The starting design is a 112-residue nanobody modelled against a cupin type-2 domain-containing protein from Actinomycetes. All structures are predictions, and each substitution's effect on binding is assessed by computation, not measured.

Target sequence: MSHFFTTPGAEDREFVLGQELRVKILTTGAETEGRHDLVDASQPAGSMTPLHLHTRYEERLWVLSGSVTVWAGSEEASLKSGDFATVPLHVPHAIKAGADGARLLNITSPAGFAELIARAATPARLADASTELDFERFLAVCTELGDVVLGPPGSTPADLDENGQLRTPPAPPAG

Starting nanobody: EVQLVESGGGLVQAGGSLRLSCVASGISVAILIMAWYRQPPGNERDWVATIRLDETKYADSVKGRFTVSRDNAKNTLYLQMNSLEPEDTATYYCWDILLDIWGQGTLVTVSS

Structure prediction before any mutation:
């Protein structure tokens, strides 16, 4: 940062990603000349991210309140308020909020996640209870940022085969 | 509502070809991450191919024989299967990874 600034009450920095995540962007990649970004993220109770990995930025998670389970590579961790995790490049991971939800400080280096949110999420001032994720835009921006979706929410890294594809057979349709 | 419907399965002799279709409704195939899986009789479901916006990957057992493509105007994903072998006999399913939505499957039988 080249100067002191603050963003309290800045509605133009608040977004929703469907009904799955509410985000306030604290620091953008532009403000840090690409070195990192910071996001205050709230996951509703029991919500789970898709199984995914990042190819261009590392992700750091600091639990501000509530709890999450993080699956990353061969590891699984339960994190609660005050706990911290780092997810390196190319590591498949998923994050599930506990029964009381979770609020996380998400830090990426170099910058990346704040750009995904700004381009693919709905500004909070425009959102309501019927707001849905724009899957087409989300996947297009993920592709541009080098983020790779490997499986739906509920998938963990243990479900992947050596080709990075889900090993677990889906339930066949009834009848 | 989002639906995927496979068709094009049937009986074919070894060495033959088939093209399977997966028609999507309620969502566009143009940018989705879609996959083909197959379930041989009495066996677990196996991955066949995944198509992303920027790449397509194939299982080693089908590489060079099977090709995935999209027809955005028809909102359809195709699986072109050439040089079919009896071990390709299976029910074939298309799947949207992010939405976790499967088609009903279409049976391919490859006879000797």
């Amino acid at each position: 940062m080249s100067h002191f600034f603050t963003t309290p009450g800045a509605e133009d920095r608040e977004f929703v990603l469907g009904q799955e995540l509410r985000v306030k962007i604290l620091t953008t990649g532009a403000e840090t000349e690409g070195r990192h970004d910071l996001v205050d993220a709230s996951q509703p109770a029991g919500s789970m991210t898709p199984l995914h990995l990042h190819t261009r930025y590392e992700e750091r998670l600091w639990v501000l309140s509530g709890s999450v389970t993080v699956w990353a590579g061969s590891e699984e961790a339960s994190l609660k308020s005050g706990d911290f995790a780092t997810v390196p490049l190319h590591v498949p991971h998923a994050i599930k909020a506990g029964a009381d939800g979770a609020r996380l400080l998400n830090i990426t280096s170099p910058a990346g996640f704040a750009e995904l949110i700004a381009r693919a999420a709905t500004p909070a001032r425009l959102a309501d209870a019927s707001t849905e994720l724009d899957f087409e835009r989300f996947l297009a921006v993920c592709t541009e940022l080098g983020d790779v979706v490997l499986g739906p929410p509920g998938s963990t890294p243990a479900d992947l085969d050596e080709n990075g594809q889900l090993r677990t057979p889906p339930a066949p349709p009834a009848g | 509502e989002v639906q995927l419907v496979e068709s094009g399965g049937g009986l074919v002799q070894a060495g033959g070809s088939l093209r399977l279709s997966c028609v999507a409704s309620g969502i566009s195939v143009a940018i989705l991450i879609m996959a083909w899986y197959r379930q041989p009789p009495g066996n677990e479901r196996d991955w066949v191919a995944t198509i992303r916006l920027d790449e397509t990957k194939y299982a080693d057992s089908v590489k060079g024989r099977f090709t995935v493509s999209r027809d955005n105007a028809k909102n359809t994903l195709y699986l072109q299967m050439n040089s079919l072998e009896p071990e390709d006999t299976a029910t074939y399913y298309c799947w949207d990874i992010l939405l976790d939505i499967w088609g009903q499957g279409t049976l391919v039988t490859v006879s000797s």

Residues are numbered sequentially along each chain, not by an antibody scheme. The nanobody's three binding loops, CDR1 to CDR3, meet a target helix running through Phe135 to Thr143, a strand from Val148 to Gly151 and neighbouring loops. Its framework residues Tyr37 and Trp47 lie against the target loop carrying Asn163, Gln165 and Leu166. This design is the initial baseline, and each candidate is built from and compared with the baseline of the moment.

## Candidate 1: S28T

Ser28 in CDR1 only grazes Glu136 on the target helix. Changing it to threonine is predicted to be very harmful, and the baseline stays. The complex cannot be modelled reliably. So marginal a contact does not explain why an added methyl group costs this much.

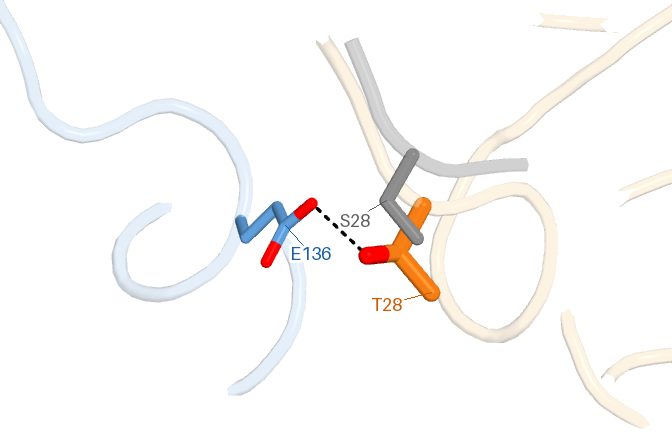
S28T beside target Glu136, with the old side chain in gray, the new one in orange and the target in blue. Only one of the repeated predictions is pictured each time, with dashes for its possible hydrogen bonds; some don't hold up in repeat predictions, and the text doesn't count them.

## Candidate 2: I31N

Ile31 in CDR1 rests against target Glu136. Asparagine here is predicted to improve binding, and I31N enters the baseline. Asn31 keeps the contact and adds a hydrogen bond to Glu136. An amide probably suits this acidic neighbour better than a hydrocarbon side chain, which can offer no such bond.

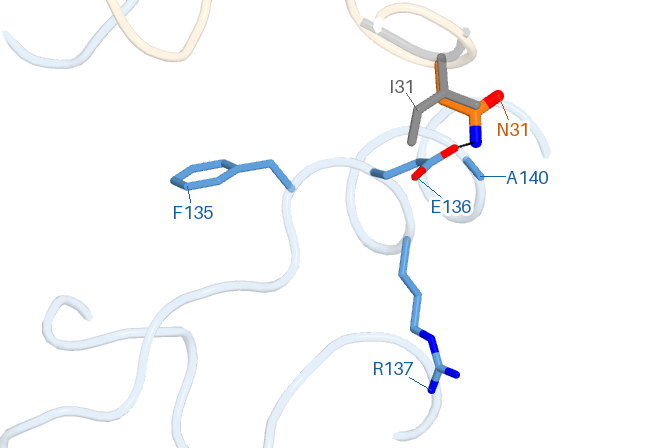
I31N with target Phe135, Glu136, Arg137 and Ala140.

## Candidate 3: L99G + D100E

In CDR3, Leu99 touches target Phe135 and Asp100 touches target Pro152. The pair of substitutions gives a large predicted loss and is discarded. No dependable binding geometry emerges. Glycine removes the side chain facing Phe135 and may loosen the loop, while glutamate extends a negative charge beside the proline; either could be responsible.

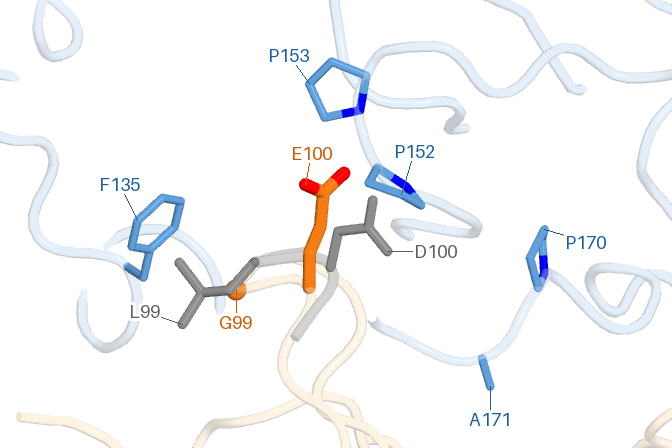
L99G + D100E with target Phe135, Pro152, Pro153, Pro170 and Ala171.

## Candidate 4: I97L + D100N

Ile97 in CDR3 lies on Gly151 of the target strand, and Asp100 lies on target Pro152. This candidate outperforms the baseline in silico, so both substitutions are carried forward. Leu97 spreads along the target from Val149 to Pro152, and Asn100 stays on Pro152, although Asn31 gives up the hydrogen bond it had gained. Leucine's more distal branch may fit the strand better, and a neutral amide may be easier than a charge to place against proline. Their contributions cannot be separated.

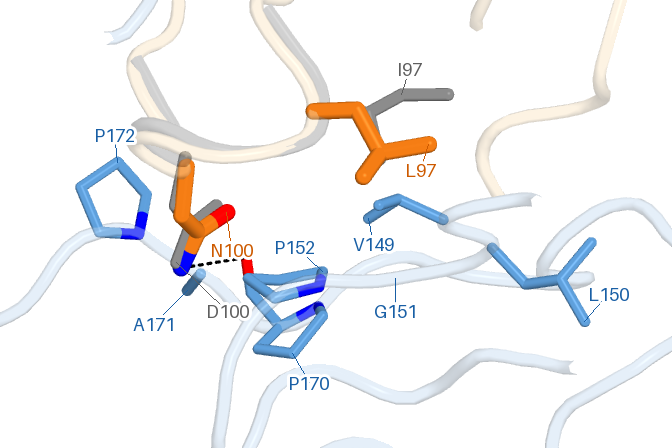
I97L + D100N with the target stretches Val149 to Pro152 and Pro170 to Pro172.

## Candidate 5: I33D + L97F

Ile33 in CDR1 contacts target Leu139 and Val149, while Leu97 covers target Val149 to Pro152. Together the substitutions are predicted to impair binding severely, and neither is kept. Asp33 hardly reaches its nonpolar partners, and Phe97 retains only Val149 and Leu150. A carboxylate on a hydrophobic patch is a plausible cause, as is a rigid ring that follows the strand poorly.

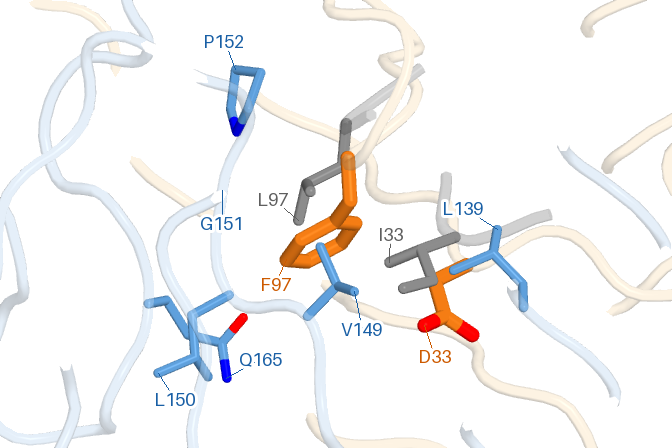
I33D + L97F with target Leu139, Val149 to Pro152, and Gln165.

## Candidate 6: T50S

Thr50 in CDR2 forms a hydrogen bond with target Gln165. Serine brings a large predicted loss, leaving the baseline unchanged. The hydrogen bond survives, but nanobody Asp54 parts from target Thr143. Threonine's methyl group may help hold CDR2 in position, though the contacts explain little of the size of the effect.

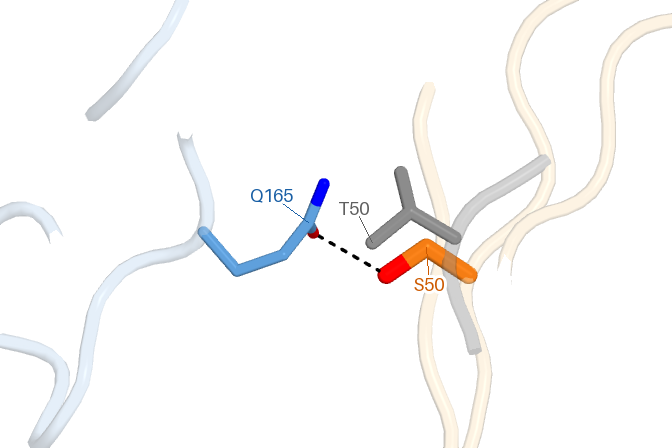
T50S beside target Gln165.

## Candidate 7: L32R + L98Y

Leu32 in CDR1 brushes target Phe135 and Leu139, and Leu98 in CDR3 nestles among target Pro50, Phe135, Phe138 and Leu139. The combination underperforms in silico and is set aside. Arg32 remains peripheral, near Glu136 and Leu139. Tyr98 meets Leu133 and Phe135 but leaves the rest of the hydrophobic cluster, and nanobody Asp54 loses target Thr143. Tyrosine may be too large for the leucine's niche, although arginine could share the blame.

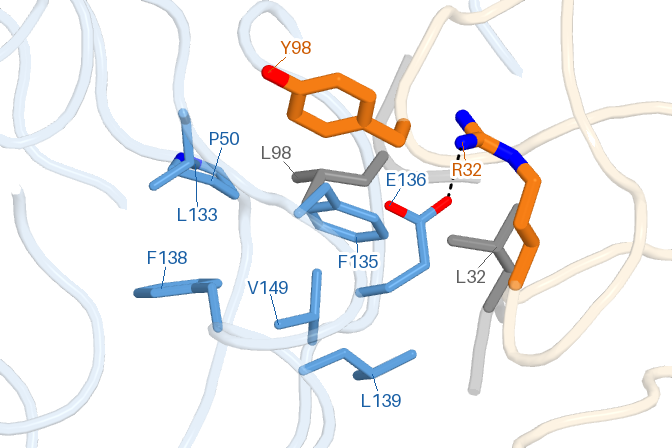
L32R + L98Y with target Pro50, Leu133, Phe135, Glu136, Phe138, Leu139 and Val149.

## Candidate 8: W95N + L98N

Trp95 in CDR3 sits against target Pro152, Leu166 and Pro169, and Leu98 occupies the cluster around target Phe135. Replacing both with asparagine is predicted to be strongly harmful, so the baseline stands. The nanobody has no trustworthy placement on the target. Small polar amides probably cannot stand in for these nonpolar side chains, but neither substitution is tested alone.

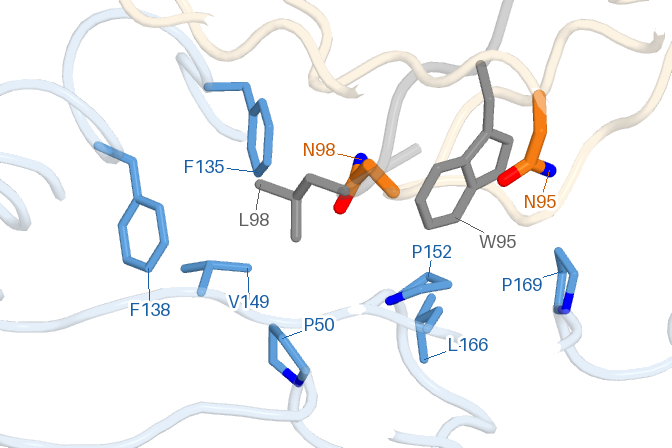
W95N + L98N with target Pro50, Phe135, Phe138, Val149, Pro152, Leu166 and Pro169.

## Candidate 9: N31K + W95T

In the present baseline, Asn31 hydrogen-bonds to the backbone of target Glu136, and Trp95 contacts target Pro152, Leu166 and Pro169. A large predicted loss follows, and both substitutions are dropped. The modelled complex is too uncertain to show whether lysine pairs with the glutamate. Removal of Trp95 is shared with the previous candidate, which suggests, without proving, that its broad ring matters.

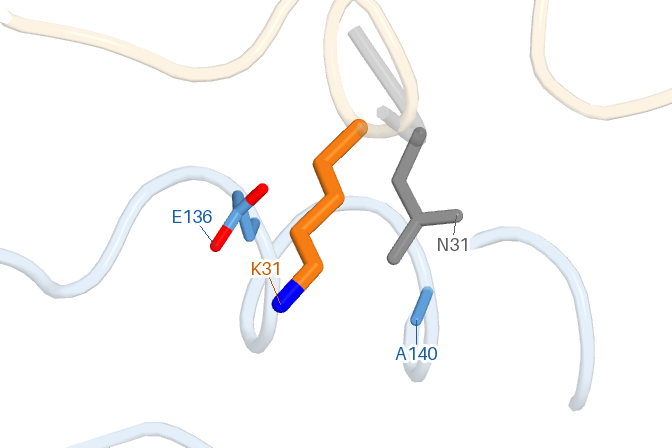
N31K near target Glu136 and Ala140, with the variant laid onto the earlier design's pose.

## Candidate 10: L53I + L99R

Leu53 in CDR2 touches Ala140 and Thr143 on the target helix, and Leu99 touches target Phe135. The pair is predicted to be helpful and joins the baseline. Ile53 and Arg99 keep the same partners, so the contacts do not explain the gain. Isoleucine may sit more snugly on the helix, or arginine may lie along the aromatic ring with its charge exposed to water.

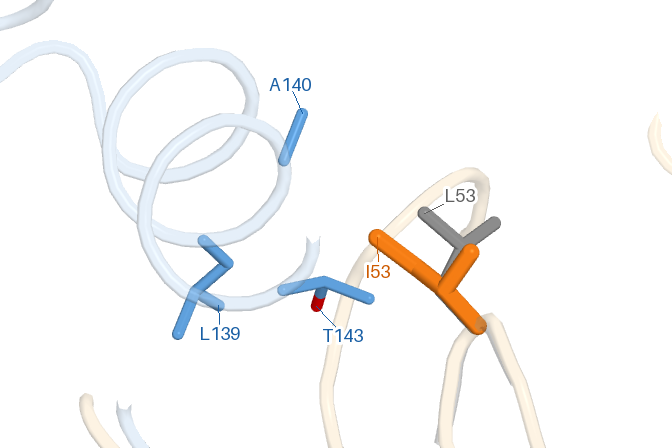
L53I with target Leu139, Ala140 and Thr143.

## Candidate 11: S28R

Ser28 still makes only glancing contact with target Glu136. Arginine is predicted to be harmless but leaves binding about the same, and it is not adopted. Arg28 forms a salt bridge with Glu136, and nanobody Asn31 regains its hydrogen bond to that residue's backbone. At the interface rim, the cost of displacing water and ordering a long side chain may cancel the benefit.

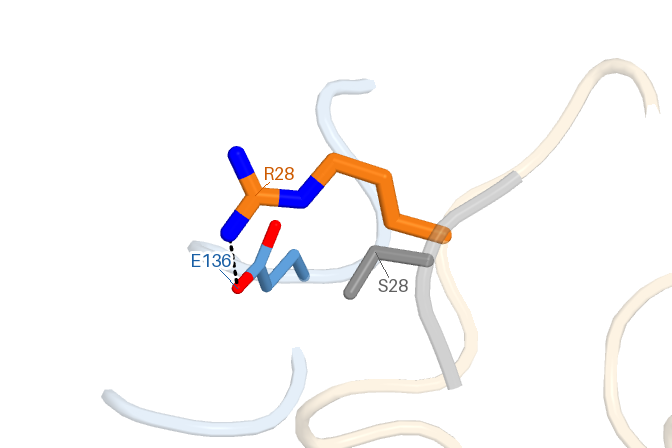
S28R beside target Glu136.

## Candidate 12: R52Q + L97M

Arg52 in CDR2 hydrogen-bonds to the backbone of target Val149, and Leu97 now rests on target Leu150 and Gly151. This candidate underperforms badly in silico and goes no further. Gln52 loses the bond and merely skims target Thr143. Met97 and Leu98 both pick up target Val149, but nanobody Asn31, Ile53 and Asp54 lose contacts with the helix. Arginine's reach to the strand may steady the whole arrangement, although methionine cannot be cleared.

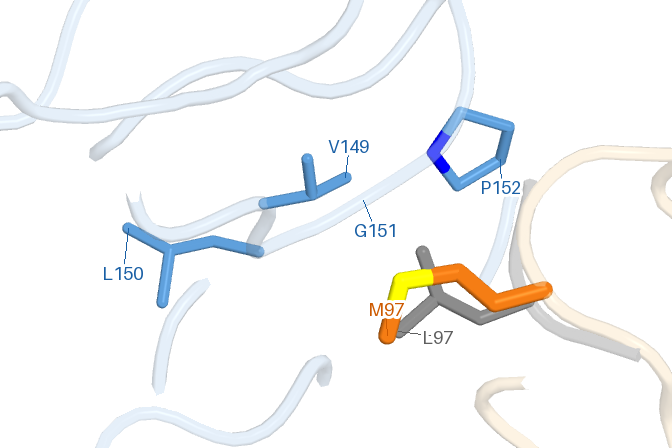
L97M with target Val149, Leu150, Gly151 and Pro152.

## Candidate 13: T50Y

Thr50 is the CDR2 hydrogen-bond partner of target Gln165. With tyrosine there, binding is predicted to be greatly impaired, and the baseline is retained. Tyr50 leans on Gln165 without bonding to it, while nanobody Trp47 gains contact and a hydrogen bond with target Asp161. Read alongside T50S, this suggests that the site needs both threonine's hydroxyl and its compact, branched shape.

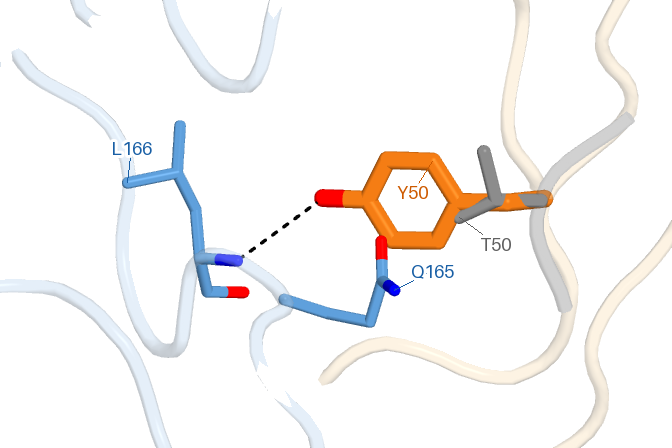
T50Y with target Gln165 and Leu166.

## Candidate 14: I53V + L97Y

Ile53 contacts target Ala140 and Thr143, and Leu97 contacts target Leu150 and Gly151. The result is a large predicted loss, and neither substitution is taken up. The shorter Val53 no longer reaches Ala140. Tyr97 keeps the strand contacts and hydrogen-bonds to target Gln165, while nanobody Leu98 gains target Val149. These additions apparently fail to offset thinner coverage of the helix, extra bulk at the strand, or both.

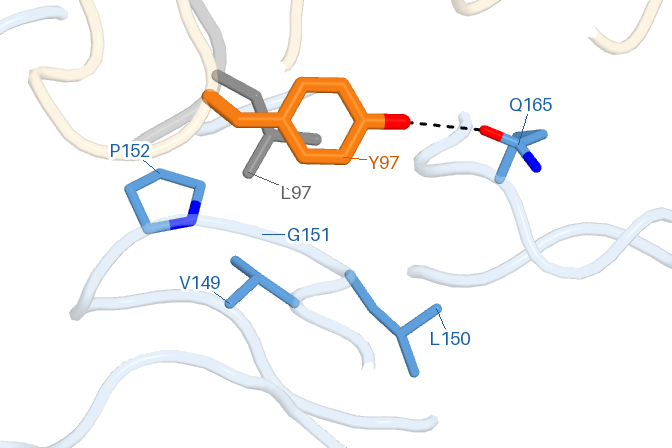
L97Y with target Val149 to Pro152, and Gln165.

## Candidate 15: L97W

Leu97 lies over Leu150 and Gly151 of the target strand. Tryptophan alone is predicted to be very harmful, so leucine remains. No credible arrangement of the complex results. The indole ring is probably too bulky for this position, consistent with the losses in the candidates carrying phenylalanine or tyrosine there.

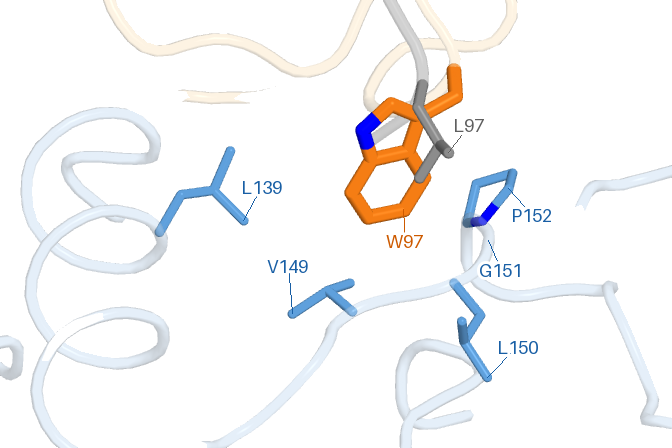
L97W with target Leu139 and Val149 to Pro152.

## Candidate 16: L97S

The same Leu97, on target Leu150 and Gly151, becomes serine. This candidate falls far short of the baseline in silico and is not retained. Ser97 is left with faint contacts to Leu150, Gly151 and Pro152. A small polar side chain probably leaves the space underfilled, so the position appears sensitive to both too little and too much volume.

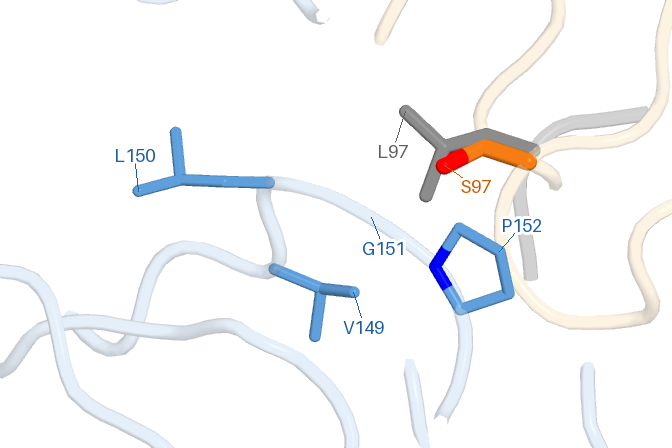
L97S with target Val149, Leu150, Gly151 and Pro152.

## The final design and what the target favors

The best design overall is candidate 10, which carries I31N + L53I + I97L + L99R + D100N. It is predicted to bind far better than the starting design, and its interface is modelled with confidence.

Final nanobody: EVQLVESGGGLVQAGGSLRLSCVASGISVANLIMAWYRQPPGNERDWVATIRIDETKYADSVKGRFTVSRDNAKNTLYLQMNSLEPEDTATYYCWDLLRNIWGQGTLVTVSS

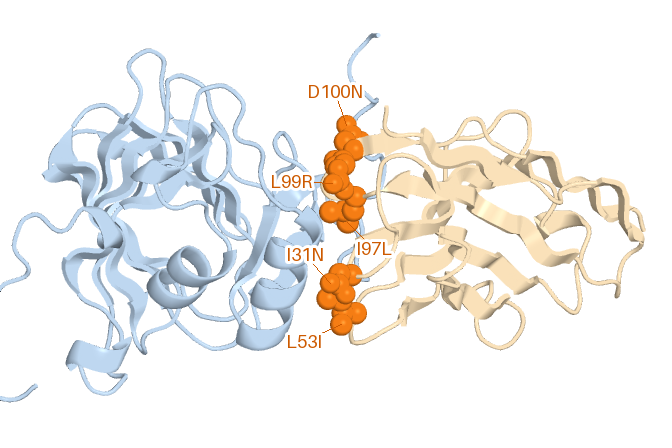
The whole final complex, with the target in pale blue, the nanobody in pale orange and the side chains that differ from the start as orange spheres.

The predictions favor a nonpolar core with closely matched side chains. Nanobody Leu98 fills the cluster of target Pro50, Phe135, Phe138 and Leu139, and Ile33 bridges target Leu139 and Val149. Trp95 covers target Pro152, Leu166 and Pro169, with framework Trp102 on Pro169 and Pro172. Position 97 suits a medium, branched aliphatic residue over the target strand, with leucine in the best design. Position 53 appears to need enough aliphatic length to span target Ala140 and Thr143.

Around this core, the models favor well-placed polar groups. Thr50 bonds to target Gln165, Arg52 to the Val149 backbone and framework Tyr37 to the Leu166 backbone. Neutral amides suit position 31, beside target Glu136, and position 100, which touches target Pro152 and bonds to the Ala171 backbone. Arginine is accommodated at position 99, against target Phe135.

Single substitutions argue against tryptophan or serine at position 97, serine or tyrosine at 50, and threonine at 28. Paired substitutions caution, less directly, against polar replacements at 33, 95 and 98, shortening Arg52 or Ile53, and glycine at 99. An extra salt bridge or hydrogen bond does not by itself ensure a predicted gain; the predictions favor preserving the fit of the core.